Scientist: How does a binder settle on a surface where positively charged arginines lie beside exposed hydrophobic side chains? That is the problem at this site on dihydroneopterin aldolase from Rhodobacterales.

The target sequence is: MPSAGLSLRTRVFVEGLEVQALIGVLGHEQGKAQPLLLDVELEVTSPSSDDLSQALDYRAVAQIAQELAARQTGLVEIFAQRLAVRLMGSALVHSVRVRLRKPDALAQGTAGTEVTLSRS

The starting minibinder, 86 residues long, is: DNKAIILDIVVRTQDGELLEEVHKEYPNEPSGTDDTMIKLYQEQSKYGPDAVYEVTITVIDDNGVDTRTYSSSELEDAPAFLNSLL

Predicted starting complex, target first:
């Protein structure tokens, strides 16, 4: 436990994660992979000891994102929501922020979405 | 052979006033499990922690039908059950 006047907060992040995803509602997008760029931030229970069982495995972020990418999804918002709810399945996770960019959505610039899910 | 996840949610005020009844059917596969969890969290976000929830999840597969009901004090058990299906 932190002493009086101090608090310990732990966040885990995965930035710049690229997946090739079956994504989009348009006919030409069906069955065709596109890059999605993901930045994920998790507020987690701080490990109480130097023990792997006390920590969130951040590799799970990439593993879940790849699983979701392999299935056809229409809306980027739904992709981001699915990733967020999967990550909230860990009791260690108190909040999830998923920022998703779809670089091929526009001729110039990038479009995307951001989803935040927290326990209240 | 129709595999499904059926989500029923009843939301009330603490005084018992009905706020919403939800009935959704999803495919019994990873995407349907995810979407069931999304809907469950959406309802909790919409009405907040002071509302009273009753959540019934029915899973239909080749082995039969599994129905579970969760009160507000048990709500964390609902996404835990859904995650066990993945």
């Amino acid at each position: 436990m932190p002493s009086a006047g101090l608090s310990l907060r732990t966040r885990v992040f995965v930035e710049g994660l690229e997946v090739q995803a079956l994504i989009g509602v348009l006919g030409h997008e069906q069955g065709k992979a596109q890059p999605l760029l993901l930045d994920v931030e998790l507020e987690v229970t701080s490990p109480s000891s130097d023990d792997l069982s006390q920590a969130l495995d951040y590799r799970a972020v990439a593993q879940i994102a790849q699983e979701l990418a392999a299935r056809q999804t229409g809306l980027v918002e739904i992709f981001a929501q699915r990733l967020a709810v999967r990550l909230m399945g860990s009791a260690l996770v108190h909040s999830v922020r998923v920022r998703l960019r779809k670089p091929d959505a526009l001729a110039q610039g990038t479009a995307g979405t951001e989803v935040t899910l927290s326990r209240s | 052979d129709n595999k499904a996840i059926i989500l029923d949610i009843v939301v009330r005020t603490q005084d018992g006033e009905l706020l919403e009844e939800v009935h959704k059917e999803y495919p019994n596969e990873p995407s349907g499990t995810d979407d069931t969890m999304i809907k469950l969290y959406q309802e909790q976000s919409k009405y907040g922690p002071d509302a009273v929830y009753e959540v019934t999840i029915t899973v239909i597969d080749d082995n039969g039908v599994d129905t579970r009901t969760y009160s507000s004090s048990e709500l964390e058990d609902a996404p835990a059950f859904l995650n066990s299906l993945l």

Colleague: All structures and outcomes here are computed, so each binding effect is a prediction, not a measurement. The binder starts with its first helix against the target. Its Asp34 and Asp35 form salt bridges with target Arg86 and Arg82, respectively, while its Met37, Ile38 and Tyr41 gather around target Val85. Each trial alters the baseline, the best design so far.

Scientist: What happens on changing binder Asp34 to Thr?

Colleague: It underperforms the baseline by a wide margin in silico. Aspartate rests against target Arg82 and Arg86 and pairs with the latter's charge. Neutral threonine cannot make that salt bridge, which may be part of why the binder has no reliable placement.

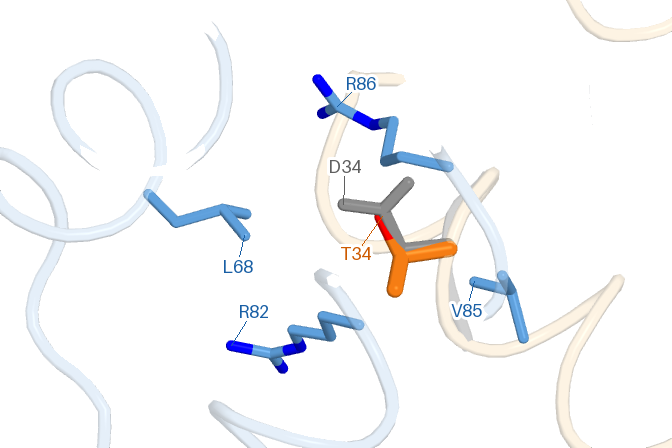
Asp34 to Thr is overlaid on the earlier pose near target Arg82 and Arg86, with the old side chain gray, the new one orange and target residues blue. Throughout, dashed lines are the polar contacts of just the one model drawn; only those that persist from model to model count as bonds in the text.

Scientist: And Asn83 to His, in the binder's second helix?

Colleague: This outperforms the baseline in silico and is carried forward. Asparagine only grazes target Gly89, whereas histidine packs against it. Glycine has no side chain, so it plausibly leaves room for a flat ring to approach the backbone.

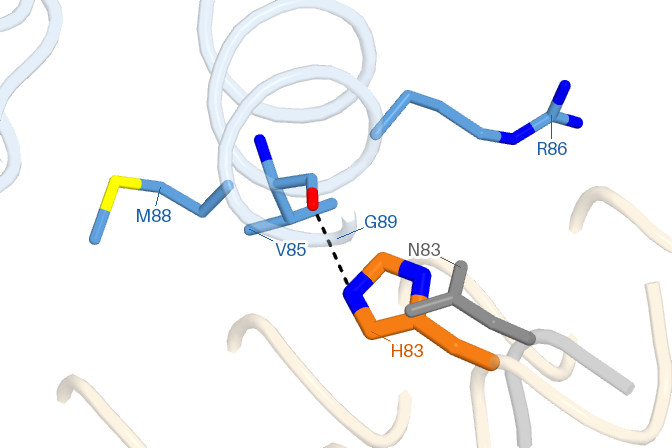
Asn83 to His is shown with target Arg86, Met88 and Gly89.

Scientist: How does binder Asp34 to Leu fare?

Colleague: In silico it underperforms badly. No dependable pose emerges. Leucine could in principle lie along the carbon stems of target Arg82 and Arg86, but hydrophobic bulk seems a poor substitute for a compact, charged side chain.

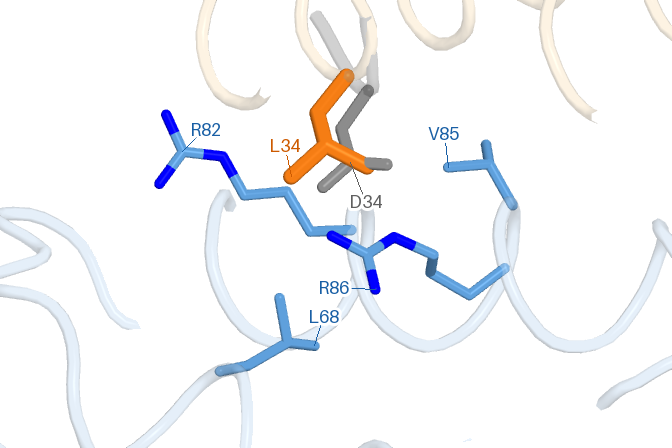
Asp34 to Leu is overlaid on the earlier pose beside target Arg82 and Arg86.

Scientist: What about Ile38 to Phe, in the binder's first helix?

Colleague: That trial falls far short, underperforming in silico. Isoleucine nestles among target Gln81, Arg82 and Val85, and with phenylalanine the docking becomes uncertain. The space may be too tight for a large, rigid ring.

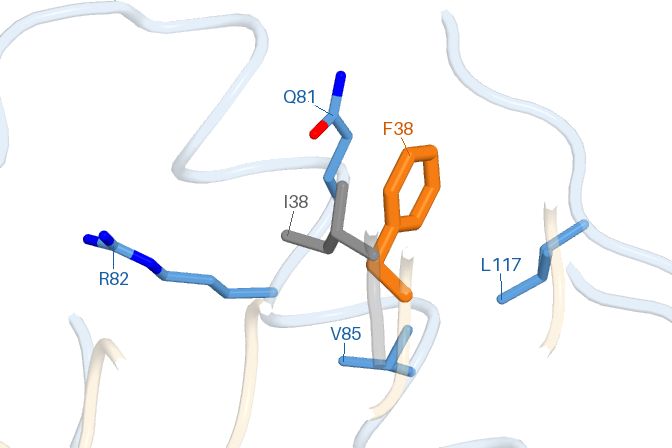
Ile38 to Phe appears with target Gln81, Arg82 and Val85.

Scientist: A turn further along, what does Gln42 to Met do?

Colleague: It underperforms heavily in silico. The binder's glutamine only brushes target Gln81, yet the methionine variant has no trustworthy pose. So light a contact does not explain so large a loss.

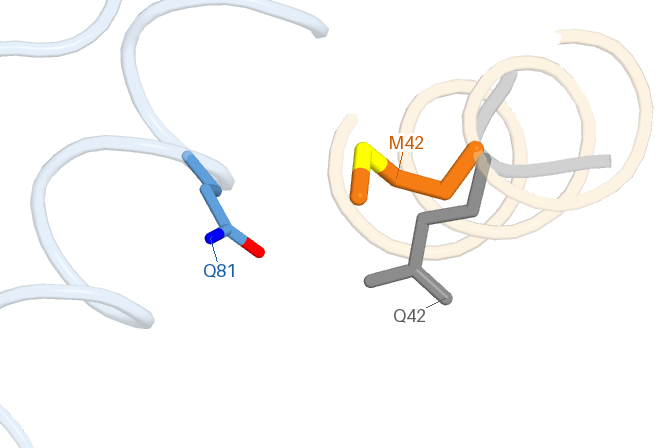
Gln42 to Met is overlaid on the earlier pose near target Gln81.

Scientist: Suppose the binder takes Asp35 to Tyr, Met37 to Ile and Ile38 to Tyr together?

Colleague: The combination greatly underperforms in silico. It removes the charge facing target Arg82 and reshapes the side chains against target Val85, leaving the binder's position unresolved. Lost attraction and crowding are both plausible, and no single change can be blamed.

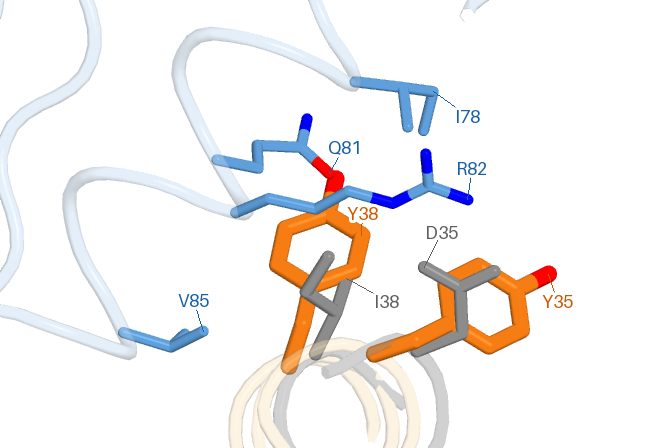
Ile38 to Tyr and Asp35 to Tyr are overlaid on the earlier pose by target Ile78, Arg82 and Val85.

Scientist: What comes of binder Met37 to Asp?

Colleague: It underperforms sharply in silico. Methionine lies against target Val85, while the aspartate variant finds no convincing placement. Burying a carboxylate beside valine probably costs its hydration with little in return, even at a site rich in arginine.

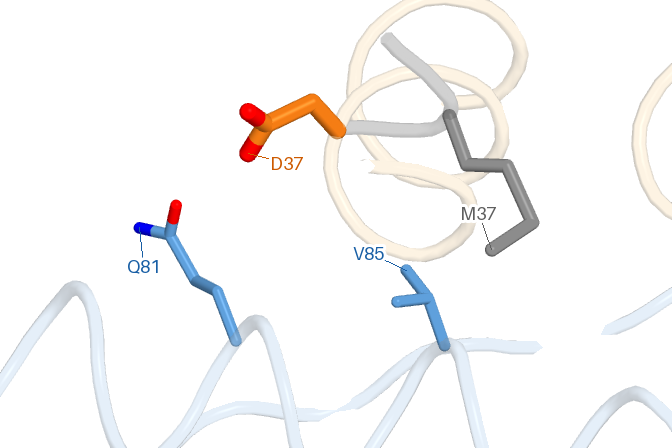
Met37 to Asp is overlaid on the earlier pose next to target Gln81 and Val85.

Scientist: How about Lys24 to Glu, Glu29 to Asp and Ser31 to Phe, all in one binder?

Colleague: Together they outperform the baseline in silico, and all are kept. Position 24, in the second strand, and position 29, in a loop, have no lasting target contact before or after. In the first helix, Ser31 merely skims target Arg82, but Phe31 packs against target Leu68, Arg71 and Arg82. An aromatic ring suits both leucine and arginine, so this is a plausible source of the gain, though the trial does not isolate it.

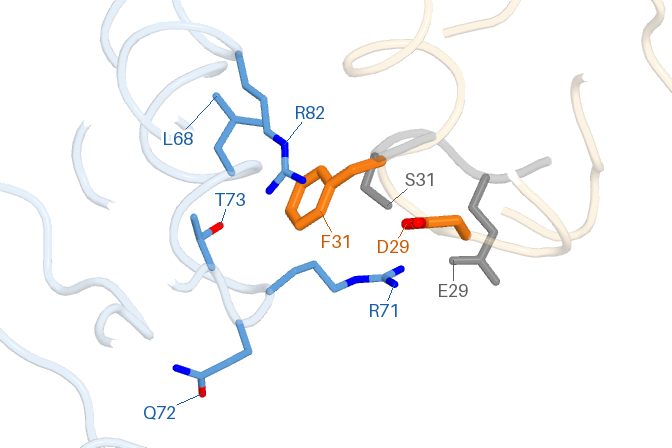
Ser31 to Phe and Glu29 to Asp are shown with target Leu68, Arg71 and Arg82.

Scientist: And Asn28 to Tyr, in that binder loop?

Colleague: In silico it outperforms the baseline and takes its place. Neither residue touches the target consistently. Elsewhere, binder Asp29 gains a salt bridge with target Arg71, while binder His83 loses its packing against target Arg86. The benefit looks indirect, perhaps through a shift in the loop.

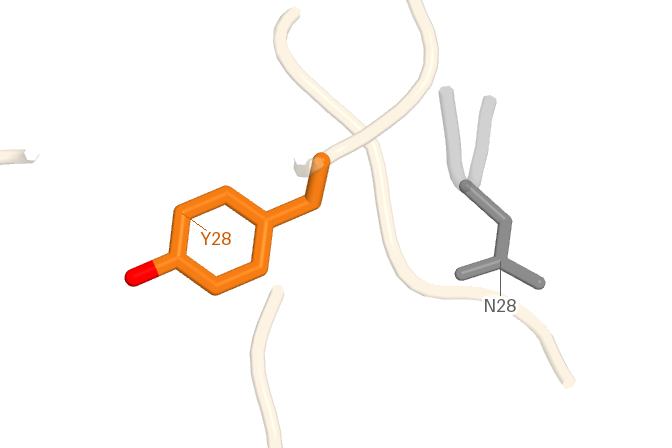
Asn28 to Tyr is shown with the old binder overlaid on the new pose and no target residue near enough to draw.

Scientist: What follows from binder Phe31 to Glu, Asp34 to Gln and Ile38 to Tyr?

Colleague: This set underperforms severely in silico. The ring against target Leu68 goes, as does the charge paired with target Arg86, and a bulkier residue replaces the isoleucine by target Val85. No reliable pose remains, and the effects cannot be separated.

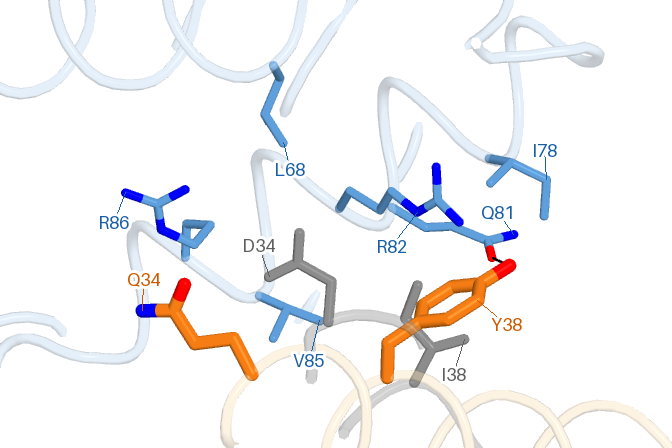
Ile38 to Tyr and Asp34 to Gln appear with target Arg82, Val85 and Arg86.

Scientist: How does binder Asp35 to Arg turn out?

Colleague: By a large margin, it underperforms in silico. Aspartate pairs with target Arg82, so the change would set like charges face to face. Repulsion could explain why the docking is left in doubt.

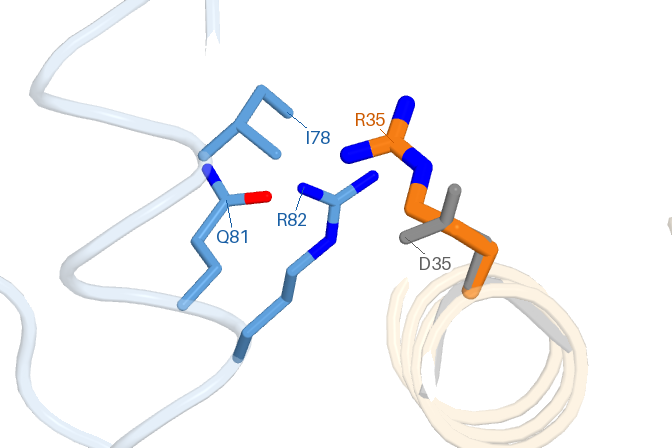
Asp35 to Arg is overlaid on the earlier pose near target Ile78, Gln81 and Arg82.

Scientist: And Asp35 to Gln?

Colleague: It also underperforms greatly in silico. The binder's glutamine still reaches target Arg82, but with a hydrogen bond in place of the salt bridge. That suggests polarity alone is insufficient and the negative charge matters.

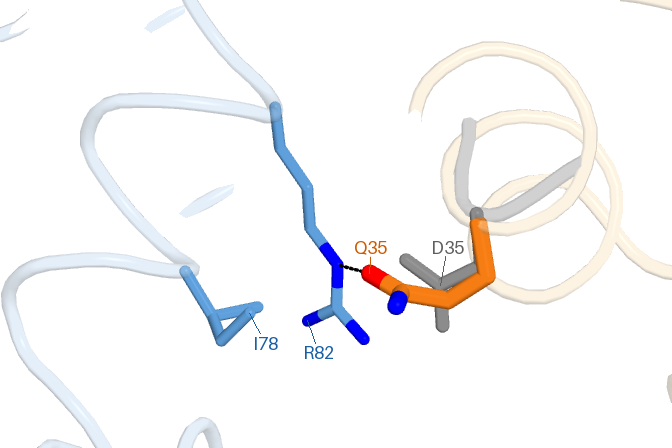
Asp35 to Gln is shown beside target Ile78 and Arg82.

Scientist: What does binder Phe31 to Ile do?

Colleague: It underperforms the baseline steeply in silico. Isoleucine keeps contact with target Arg71 and Arg82 but misses Leu68, and the salt bridge from binder Asp29 to target Arg71 disappears. The shorter, branched side chain seems unable to span the patch.

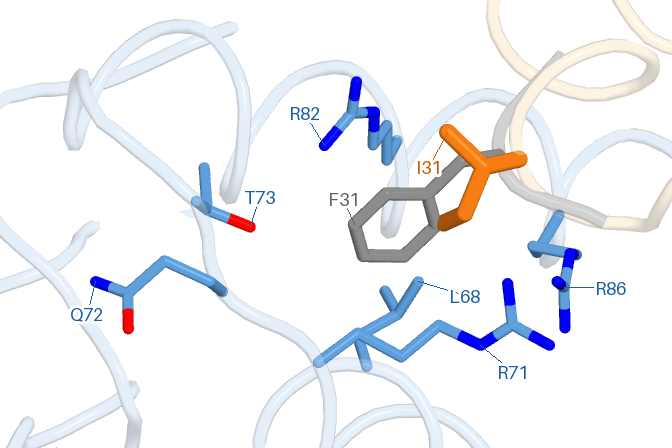
Phe31 to Ile appears among target Leu68, Arg71 and Arg82.

Scientist: What about Phe31 to Trp?

Colleague: In silico, this too underperforms by a long way. Tryptophan retains target Arg71 and Arg82 but touches Gln72 instead of Leu68. Both isoleucine and tryptophan lose that leucine, so I infer that fitting against it matters more than simply being large or hydrophobic.

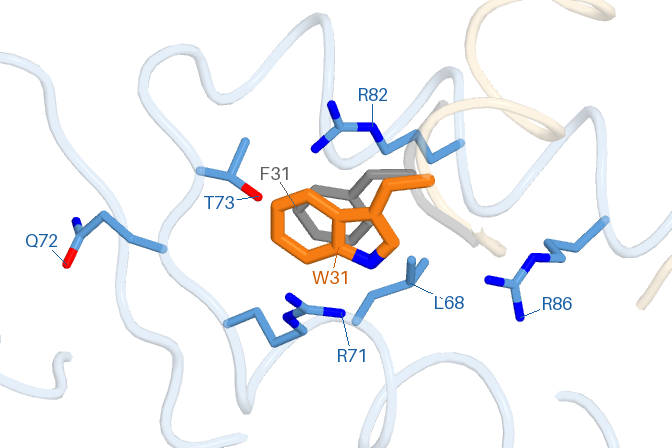
Phe31 to Trp is shown with target Leu68, Arg71, Gln72 and Arg82.

Scientist: How does binder Asp34 to Glu compare?

Colleague: It underperforms dramatically in silico. Glutamate preserves the packing against target Arg82 and Arg86 and the salt bridge to Arg86, and adds contact with target Val85. Binder His83 even regains its packing against Arg86. These contacts do not account for the loss. Taken with threonine and leucine, the result suggests that aspartate's short reach matters along with its charge.

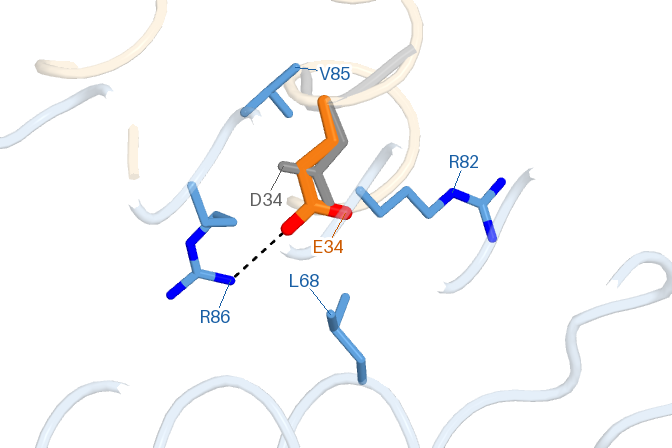
Asp34 to Glu appears beside target Arg82, Val85 and Arg86.

Scientist: And a binder combining Asp29 to His, Phe31 to Asp and Tyr41 to Arg?

Colleague: That variant heavily underperforms in silico. It gives up the acid paired with target Arg71, the ring against target Leu68, and the tyrosine resting on target Val85 and Leu117. Its placement is unreliable. Charges facing hydrophobic surface may contribute, but the trial cannot apportion the loss.

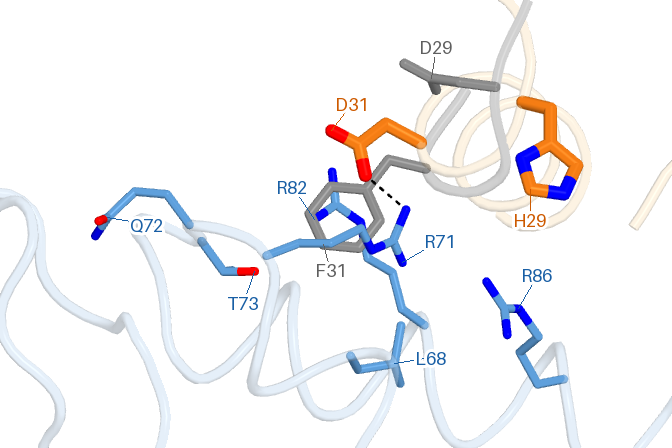
Phe31 to Asp and Asp29 to His are shown with target Leu68, Arg71 and Arg82.

Scientist: Which design comes out best overall?

Colleague: The one carrying Lys24 to Glu, Asn28 to Tyr, Glu29 to Asp, Ser31 to Phe and Asn83 to His. It far outperforms the starting design in silico, and its interface is predicted with confidence.

Its sequence is: DNKAIILDIVVRTQDGELLEEVHEEYPYDPFGTDDTMIKLYQEQSKYGPDAVYEVTITVIDDNGVDTRTYSSSELEDAPAFLHSLL

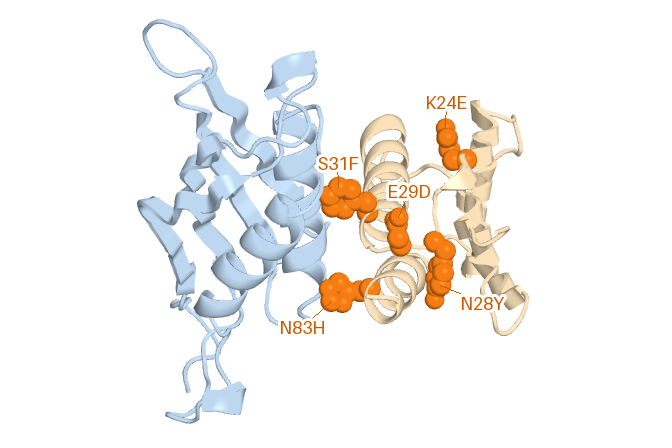
The whole final complex shows the target in pale blue and the binder in pale orange, with side chains that differ from the start as orange spheres.

Scientist: So what does this target want from a binder?

Colleague: The predictions favor aspartates facing its arginines: binder Asp29 with target Arg71, Asp34 with Arg86, and Asp35 with Arg82. Beside these, they favor closely fitted hydrophobic side chains. Binder Phe31 spans target Leu68, Arg71 and Arg82, and binder Met37, Ile38 and Tyr41 surround target Val85, with the tyrosine also reaching target Leu117. Near the binder's end, His83 lies against target Gly89 and hydrogen bonds to the backbone of target Arg86, a residue that binder Leu86 also touches.

The predictions disfavor neutralizing the acids at binder positions 34 and 35, lengthening the former or reversing the latter's charge. They also argue against an acid at 37, an aromatic ring at 38, methionine at 42, and replacements at 31 that lose target Leu68. Matching the general chemistry appears insufficient here, because even similar side chains can sharply reduce predicted binding when their length or shape differs.